# A nanobody on the heat shock protein HspQ

The target is the bacterial heat shock protein HspQ.

Target sequence: MKTAKFAIGQVVRHRLFSFRGIIFDVDPQFANTEEWYQSIPAEVRPNKDQPFYHLLAENSETEYIAYVSEQNLLEDDSDEPVRHPQIRDLFDRRPDGHYEPKRQSRH

Starting nanobody: QVQLQESGGGLVQAGGSLRLTCALSERVSRGTVVGWFRQPPGKEREFVASLLWSVGSAHYTDSVKGRFTISRDNAENTLYLQMNSLKTEDTAVYYCAATPSGRFFTPASPDYWGQGTQVTVSS

Every structure and every verdict below is computed; they reflect how good an interface is predicted to be, and no experiment stands behind them.

## CDR2 and the tip of CDR3

The first candidate carries p.Val55Tyr/p.Ala58Ser/p.His59Ala, all in CDR2, and the combination is predicted to be damaging, so the starting design stays the best. In that design, the binder's Val55 packs against the target's Leu90, His59 rests on the target's Pro85, and Ala58 lies near Gln86 and Asp89. With the three mutations, the model no longer settles on a reliable arrangement, so there are no new contacts to read and the cause stays open.

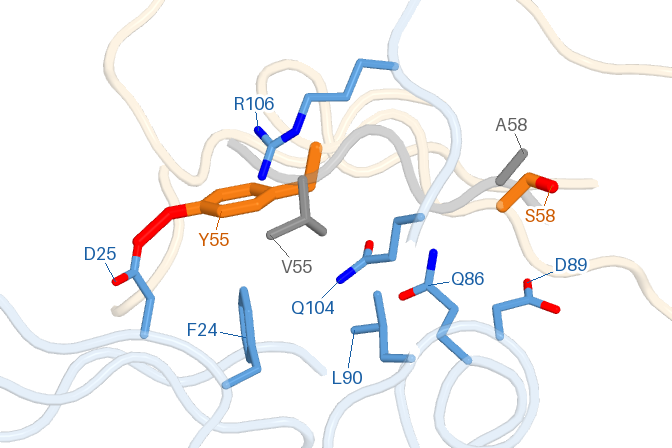
Close-up of p.Val55Tyr and p.Ala58Ser near target residues Phe24, Asp25, Gln86, Asp89 and Leu90, with the old side chains gray, the new ones orange and the target blue. Only one of the repeated predictions is pictured each time, with dashes for its possible hydrogen bonds; a bond that most other predictions lack is treated as absent in the text.

Next comes p.Ser57Ala/p.Phe104Pro, one mutation in CDR2 and one in CDR3. The predicted effect is positive, and this candidate becomes the best design so far. Ala57 gives up Ser57's hydrogen bond to the target's Gln86 but still touches Leu90. Pro104 swaps Phe104's contacts with the target's Phe17, Ile40 and Val44 for packing on Tyr64. Elsewhere, the binder's His59 gains a hydrogen bond to Asp89. Since much contact is lost, the contacts alone do not explain the gain.

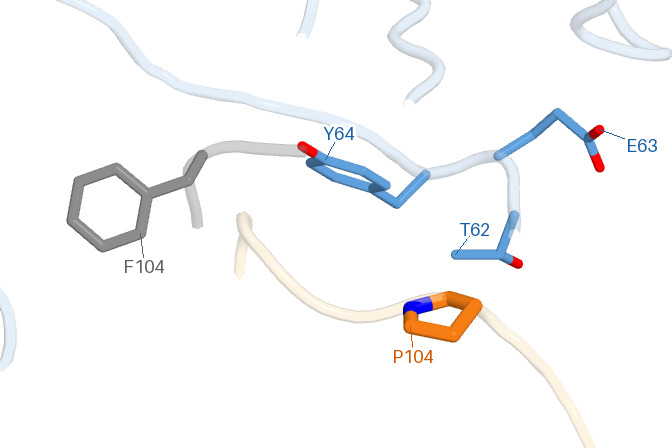
Close-up of p.Phe104Pro beside target residues Thr62, Glu63 and Tyr64, with the old binder laid onto the new pose.

The mutations p.Gly31Phe/p.Ala58Asn are together predicted to be damaging, and the candidate is dropped. This happens despite new contacts: Phe31, in CDR1, packs on the target's Ala31, Asn32, His54 and Tyr67, while Asn58 forms a backbone hydrogen bond to Asp89. In exchange, the binder's Ser29 loses its hydrogen bond and packing with Asn32. One inference is that a large aromatic ring is too bulky where glycine had sat, even though it finds partners.

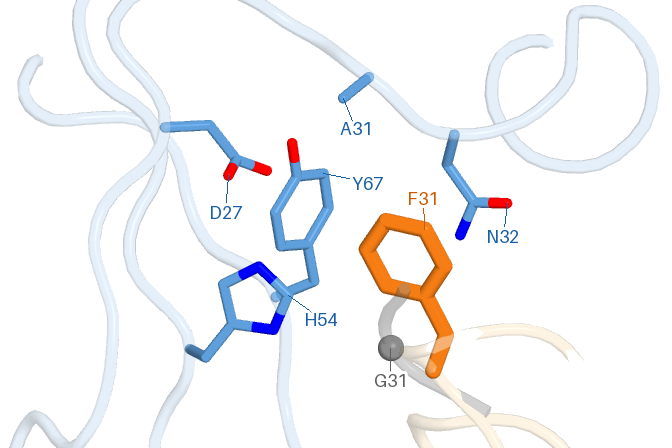
Close-up of p.Gly31Phe near target residues Asp27, Ala31, Asn32, His54 and Tyr67.

## CDR1 and CDR3 along the central strands

The candidate with p.Ser29Glu/p.Arg103Lys/p.Pro104Leu is predicted to be strongly damaging, and the best design so far is kept. Before the change, Ser29 hydrogen-bonds to the target's Asn32, Pro104 packs on Tyr64, and Arg103 only grazes Tyr64 and Ile65. Afterwards the predicted complex is too uncertain to interpret. Leucine is more flexible than proline, which may unsettle this part of CDR3, but the three mutations cannot be separated.

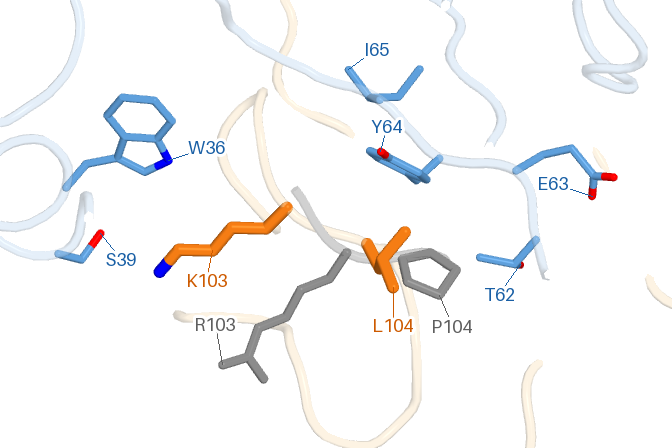
Close-up of p.Pro104Leu and p.Arg103Lys near target residues Trp36, Ser39, Thr62, Glu63, Tyr64 and Ile65.

With p.Arg30Ile/p.Gly31Ala/p.Ser50Arg, the predicted effect is strongly negative, and nothing is carried forward. Arg30, in CDR1, holds a salt bridge with the target's Asp25 and Asp27. Isoleucine has no charge to offer those two acids, which is a likely part of the loss. Gly31 and Ser50 had only marginal contacts, and the new pose is not dependable enough to show what their replacements do.

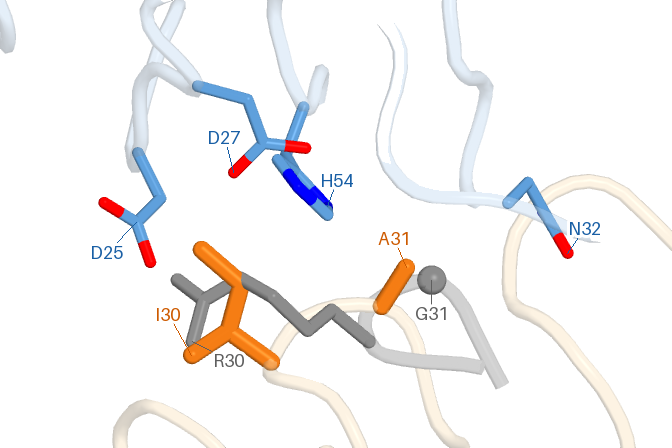
Close-up of p.Arg30Ile and p.Gly31Ala near target residues Asp25, Asp27, Asn32 and His54.

A further candidate combines p.Ala57Arg/p.Ser101Gly/p.Thr106Ser; it too is predicted to be strongly damaging and is set aside. Ala57 packs on the target's Leu90, and Ser101 makes a backbone hydrogen bond to Trp36, whereas Thr106 has no steady partner. The modelled interface loses its definition. Arginine is far larger than alanine and may not fit against Leu90, though the other two mutations could also contribute.

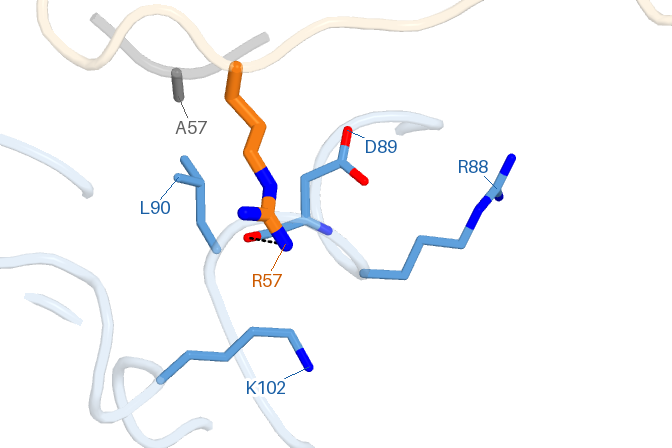
Close-up of p.Ala57Arg near target residues Arg88, Asp89, Leu90 and Lys102.

Four CDR3 mutations follow, p.Ser101Gly/p.Arg103Pro/p.Ala108Pro/p.Ser109Gly, and the set is expected to be strongly damaging; the best design so far is unchanged. Only Ser101, with its backbone bond to the target's Trp36, had a firm contact here. Ala108 and Ser109 had none. Glycine loosens a chain and proline stiffens it, so the loop may no longer hold its shape, but the model gives no trustworthy pose to confirm this.

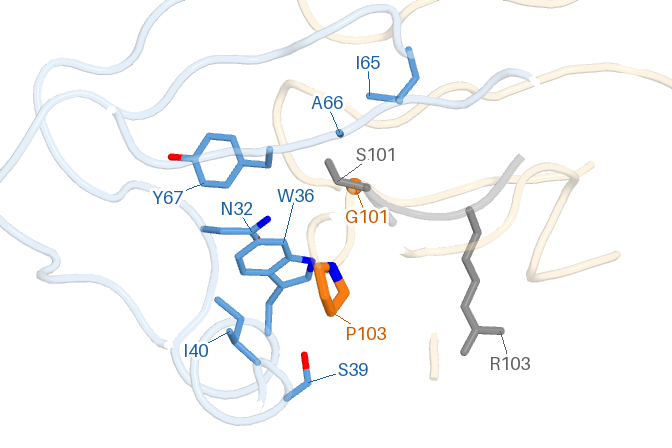
Close-up of p.Ser101Gly and p.Arg103Pro near target residues Asn32, Trp36, Ser39, Ile65, Ala66 and Tyr67.

## CDR2 beside Asp25 and Asp89

The candidate p.Leu51Val/p.Val55Tyr/p.Ala58Ser is predicted to be advantageous and becomes the best design so far. Tyr55 keeps Val55's packing on the target's Phe24 and Asp25 and adds a hydrogen bond to Asp25. Ser58 bonds to Asp89 through both its backbone and its side chain. The new hydroxyl groups plausibly suit these acidic residues. Yet Tyr55 and Ser58 also appeared in the first candidate, alongside His59Ala and on a different background, so their benefit seems to depend on context.

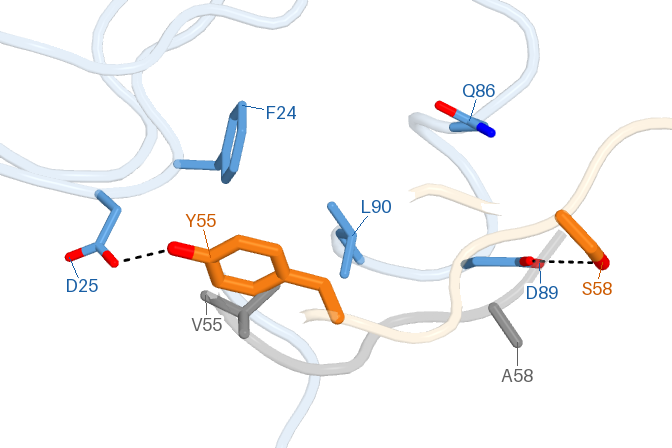
Close-up of p.Val55Tyr and p.Ala58Ser near target residues Phe24, Asp25, Gln86, Asp89 and Leu90.

The mutations p.Tyr55Phe/p.Ala57His/p.His59Asn/p.Pro104Asn are jointly predicted to be strongly damaging, so the candidate is discarded. Tyr55 had its hydrogen bond to the target's Asp25, Ala57 nestled among Gln86, Asp89 and Leu90, His59 packed on Pro85, and Pro104 on Thr62. Phenylalanine lacks the hydroxyl needed for the Asp25 bond, a probable contributor. No convincing pose remains from which to judge the others.

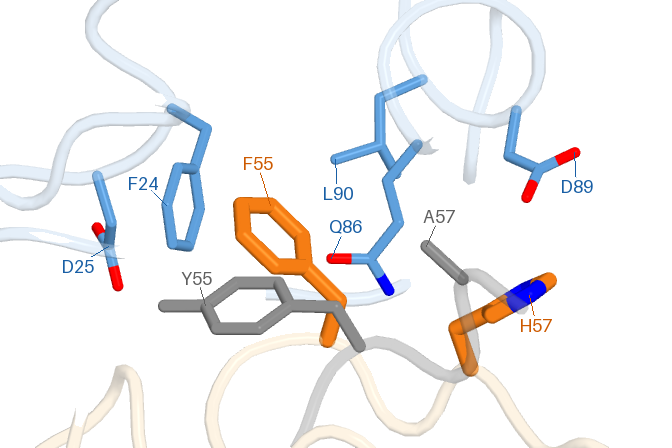
Close-up of p.Tyr55Phe and p.Ala57His near target residues Phe24, Asp25, Gln86, Asp89 and Leu90.

For p.Ser29Leu/p.Ser101Thr/p.Arg103Lys, spanning CDR1 and CDR3, the predicted effect is positive, and all three mutations are carried forward. Thr101 keeps the backbone hydrogen bond to the target's Trp36, packs on Trp36 and Tyr67, and adds a side-chain bond to the backbone of Ile65. Leu29 now packs on Asn32, while Lys103 stays as peripheral as Arg103 was. Threonine pairs a hydroxyl with a methyl group, which may suit this mixed surface.

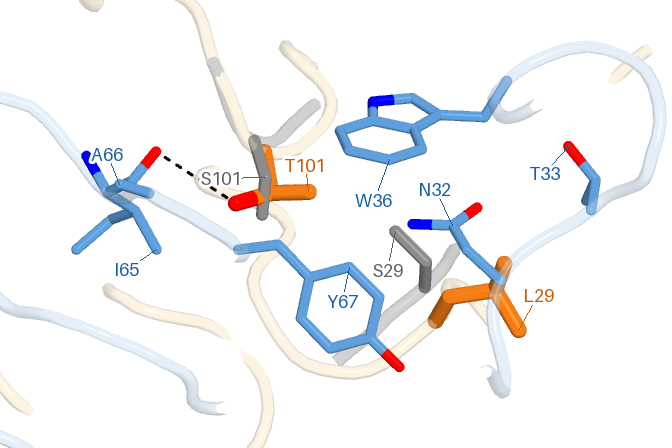
Close-up of p.Ser101Thr and p.Ser29Leu near target residues Asn32, Thr33, Trp36, Ile65, Ala66 and Tyr67.

## CDR2 from Phe24 to Leu90

The candidate p.Leu29Thr/p.Leu52Ile/p.Ala57Leu/p.His59Tyr is predicted to be strongly damaging and goes no further, although its contacts can still be read. Thr29 still packs on the target's Asn32, and Tyr59 adds Gln86 to Pro85. However, Ile52 loses Phe24, Leu57 loses its packing on Gln86 and Asp89, and the unchanged Ser58 loses both hydrogen bonds to Asp89. Leucine's extra bulk at position 57 may crowd this area.

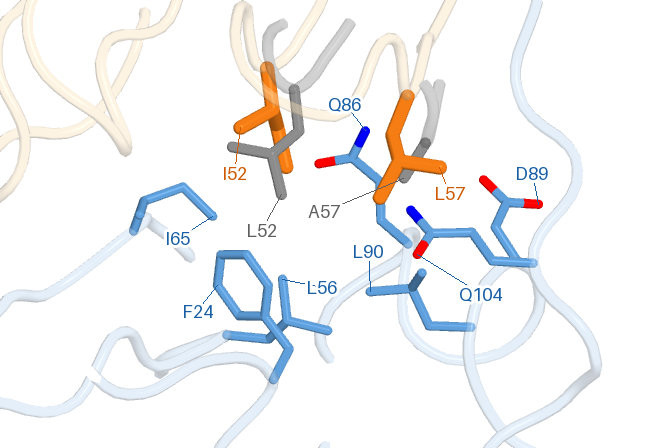
Close-up of p.Ala57Leu and p.Leu52Ile near target residues Phe24, Ile65, Gln86, Asp89 and Leu90.

Then p.Gly31Lys/p.Tyr55Leu/p.Ala57Leu/p.Thr101Phe is tried, with a strongly negative predicted effect, and the best design so far stands. Tyr55 and Thr101 each used a side-chain hydrogen bond, to the target's Asp25 and to the backbone of Ile65 respectively. Neither leucine nor phenylalanine can form one, a reasonable partial explanation. The resulting complex is not modelled with confidence, and the four effects remain entangled.

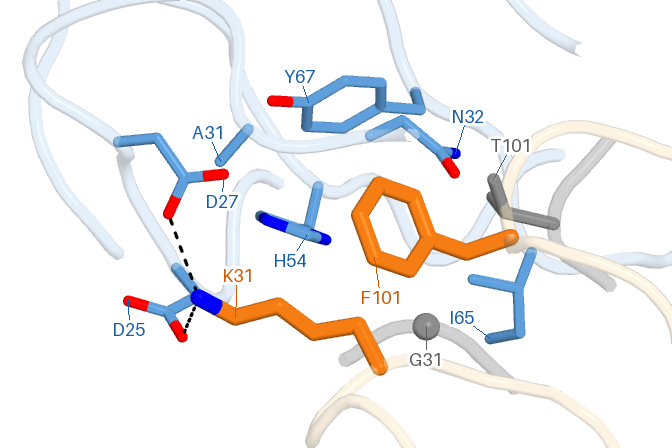
Close-up of p.Thr101Phe and p.Gly31Lys near target residues Asp25, Asp27, Asn32, His54, Ile65 and Tyr67.

The set p.Leu29Ser/p.Tyr55Ser/p.Ser58Ala/p.Ser109Gly is also predicted to be strongly damaging and is rejected. It replaces Leu29, which packs on the target's Asn32, along with Tyr55 at Phe24 and Asp25 and Ser58 at Asp89; Ser109 touches nothing steadily. Serine is much smaller than tyrosine and has no aromatic ring, so cover over Phe24 is probably lost. The pose itself is too vague to verify that.

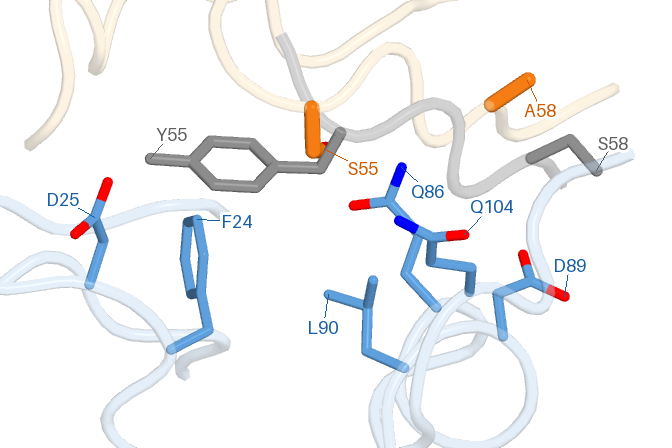
Close-up of p.Tyr55Ser and p.Ser58Ala near target residues Phe24, Asp25, Gln86, Asp89 and Leu90.

## CDR2 at Pro85, and the neighbouring loops

The mutations p.Val28Pro/p.Gly56Asn/p.His59Ala/p.Pro110Ala are together predicted to be advantageous, and this candidate takes over as the best design so far. Ala59 still packs on the target's Pro85, Asn56 remains at the margin of Asp89, and positions 28 and 110 have no steady contact before or after. The binder's Ser50 gains a hydrogen bond to Gln86, while Leu29 loses its packing on Asn32. These small shifts do not show which mutation helps.

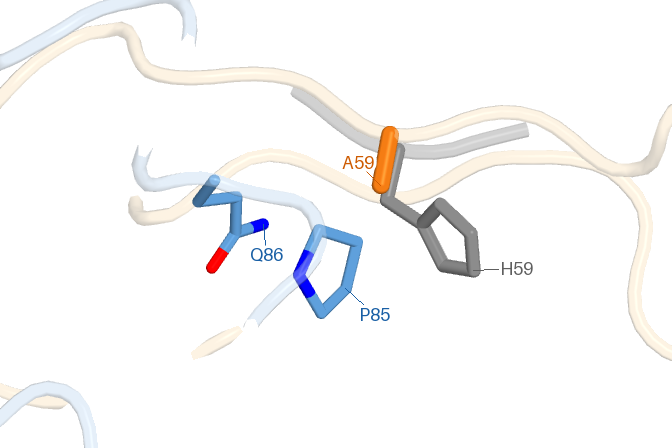
Close-up of p.His59Ala near target residues Pro85 and Gln86.

With p.Arg30Ser/p.Tyr55Gln/p.Ala57Val/p.Ala59Leu, the candidate is predicted to be strongly damaging, and its parent is retained. Ser30 cannot replace arginine's salt bridge with the target's Asp25 and Asp27, the clearest likely cost. Gln55 keeps Phe24 and reaches Leu90 but loses Asp25 and His107. Val57 preserves Ala57's contacts and Leu59 even adds Gln86, yet Ser58 loses its bonds to Asp89 and Ser50 its bond to Gln86.

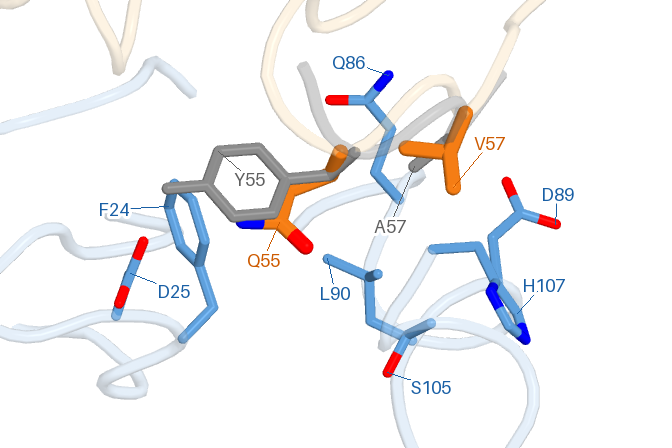
Close-up of p.Tyr55Gln and p.Ala57Val near target residues Phe24, Asp25, Gln86, Asp89, Leu90 and His107.

The candidate p.Leu29Ile/p.Leu52Tyr/p.Gly102Pro has a strongly negative predicted effect and is not adopted. Leu52 packs on the target's Phe24 and Ile65, and Gly102 shares a backbone-to-backbone hydrogen bond with Ile65. Proline restricts the chain far more than glycine, which may disrupt that bond. Leu29 was only marginal. The model offers no firm pose, so Tyr52's share is unknown.

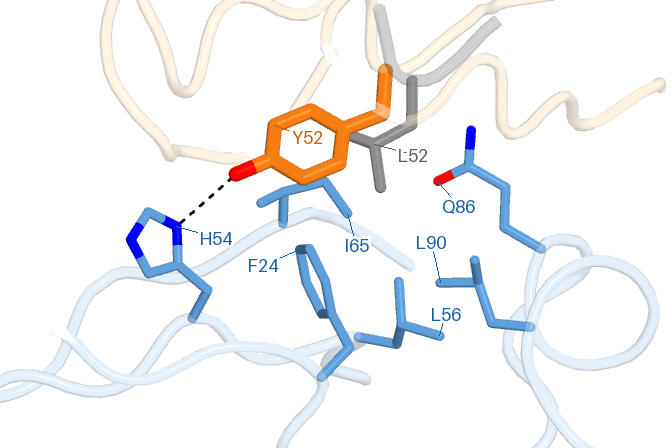
Close-up of p.Leu52Tyr near target residues Phe24, His54, Leu56, Ile65, Gln86 and Leu90.

The mutations p.Gly31Ala/p.Ala59Gln/p.Gly102Met/p.Pro104Trp are predicted to be strongly damaging as a group, and the best design so far remains in place. Gly102 bonds to the target's Ile65, Pro104 packs on Thr62 and Tyr64, and Ala59 lies on Pro85. All four replacements are larger, so crowding is a fair inference, but the predicted arrangement is too unsure to locate it.

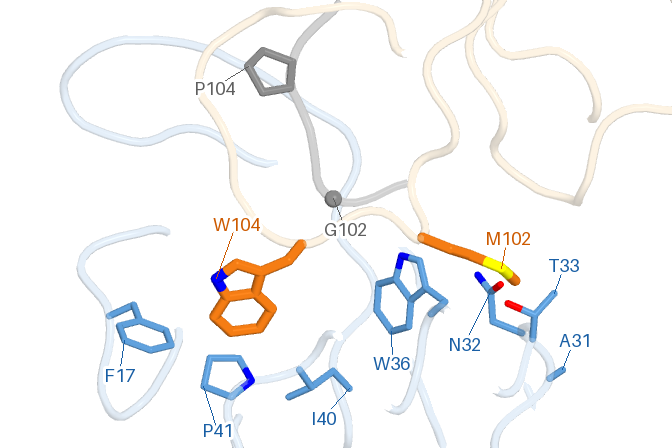
Close-up of p.Pro104Trp and p.Gly102Met near target residues Phe17, Asn32, Trp36 and Ile40, with the variant laid onto the earlier design's pose.

## The whole interface

The overall best is the candidate that introduced Pro28, Asn56, Ala59 and Ala110, and it is predicted to be far better than the starting nanobody.

Best design: QVQLQESGGGLVQAGGSLRLTCALSERPLRGTVVGWFRQPPGKEREFVASVLWSYNASAYTDSVKGRFTISRDNAENTLYLQMNSLKTEDTAVYYCAATPTGKPFTPASADYWGQGTQVTVSS

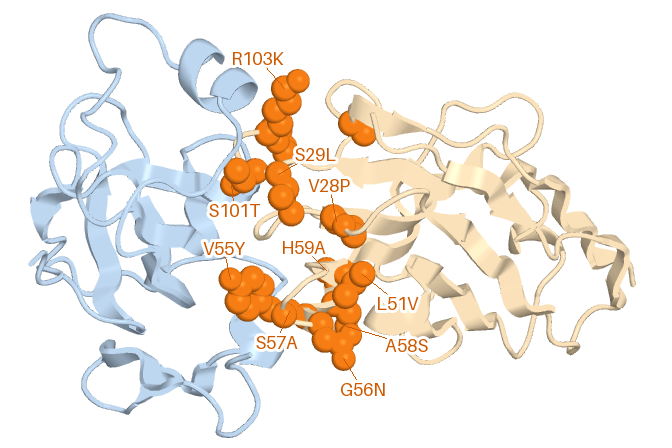
The whole final complex, with the target pale blue, the binder pale orange and the side chains that differ from the start shown as orange spheres.

## What HspQ wants from a binder

The predictions favor a positive charge at binder position 30, facing the target's Asp25 and Asp27; both uncharged replacements sit in losing candidates. At position 55 they favor tyrosine, which combines an aromatic surface for Phe24 with a hydroxyl for Asp25. Phenylalanine, leucine, serine and glutamine each supply only part of that, and all appear in losing sets.

Around the target's Gln86, Asp89 and Leu90, position 57 appears to want a small side chain: alanine is retained, while arginine, histidine, leucine and valine all occur in failures. Serine at 58 can bond to Asp89, though its value depends on its surroundings. Alanine is enough at 59, against Pro85, but it has featured in both a losing and a winning combination. Leucine at 52 covers Phe24 and Ile65, and neither isoleucine nor tyrosine appears in a successful candidate.

In CDR3, threonine at 101 serves Trp36, Tyr67 and the backbone of Ile65, whereas glycine and phenylalanine accompany losses. Glycine at 102 and proline at 104 are best left alone on present evidence. So is glycine at 31 in CDR1, where even a contact-rich phenylalanine fails to help.

What to avoid, then, is discarding the charge at 30, stripping the hydroxyls from 55 and 101, or adding bulk at 31, 57 and 102. Because mutations always came in groups, each of these lessons is a leaning, not proof for a single residue.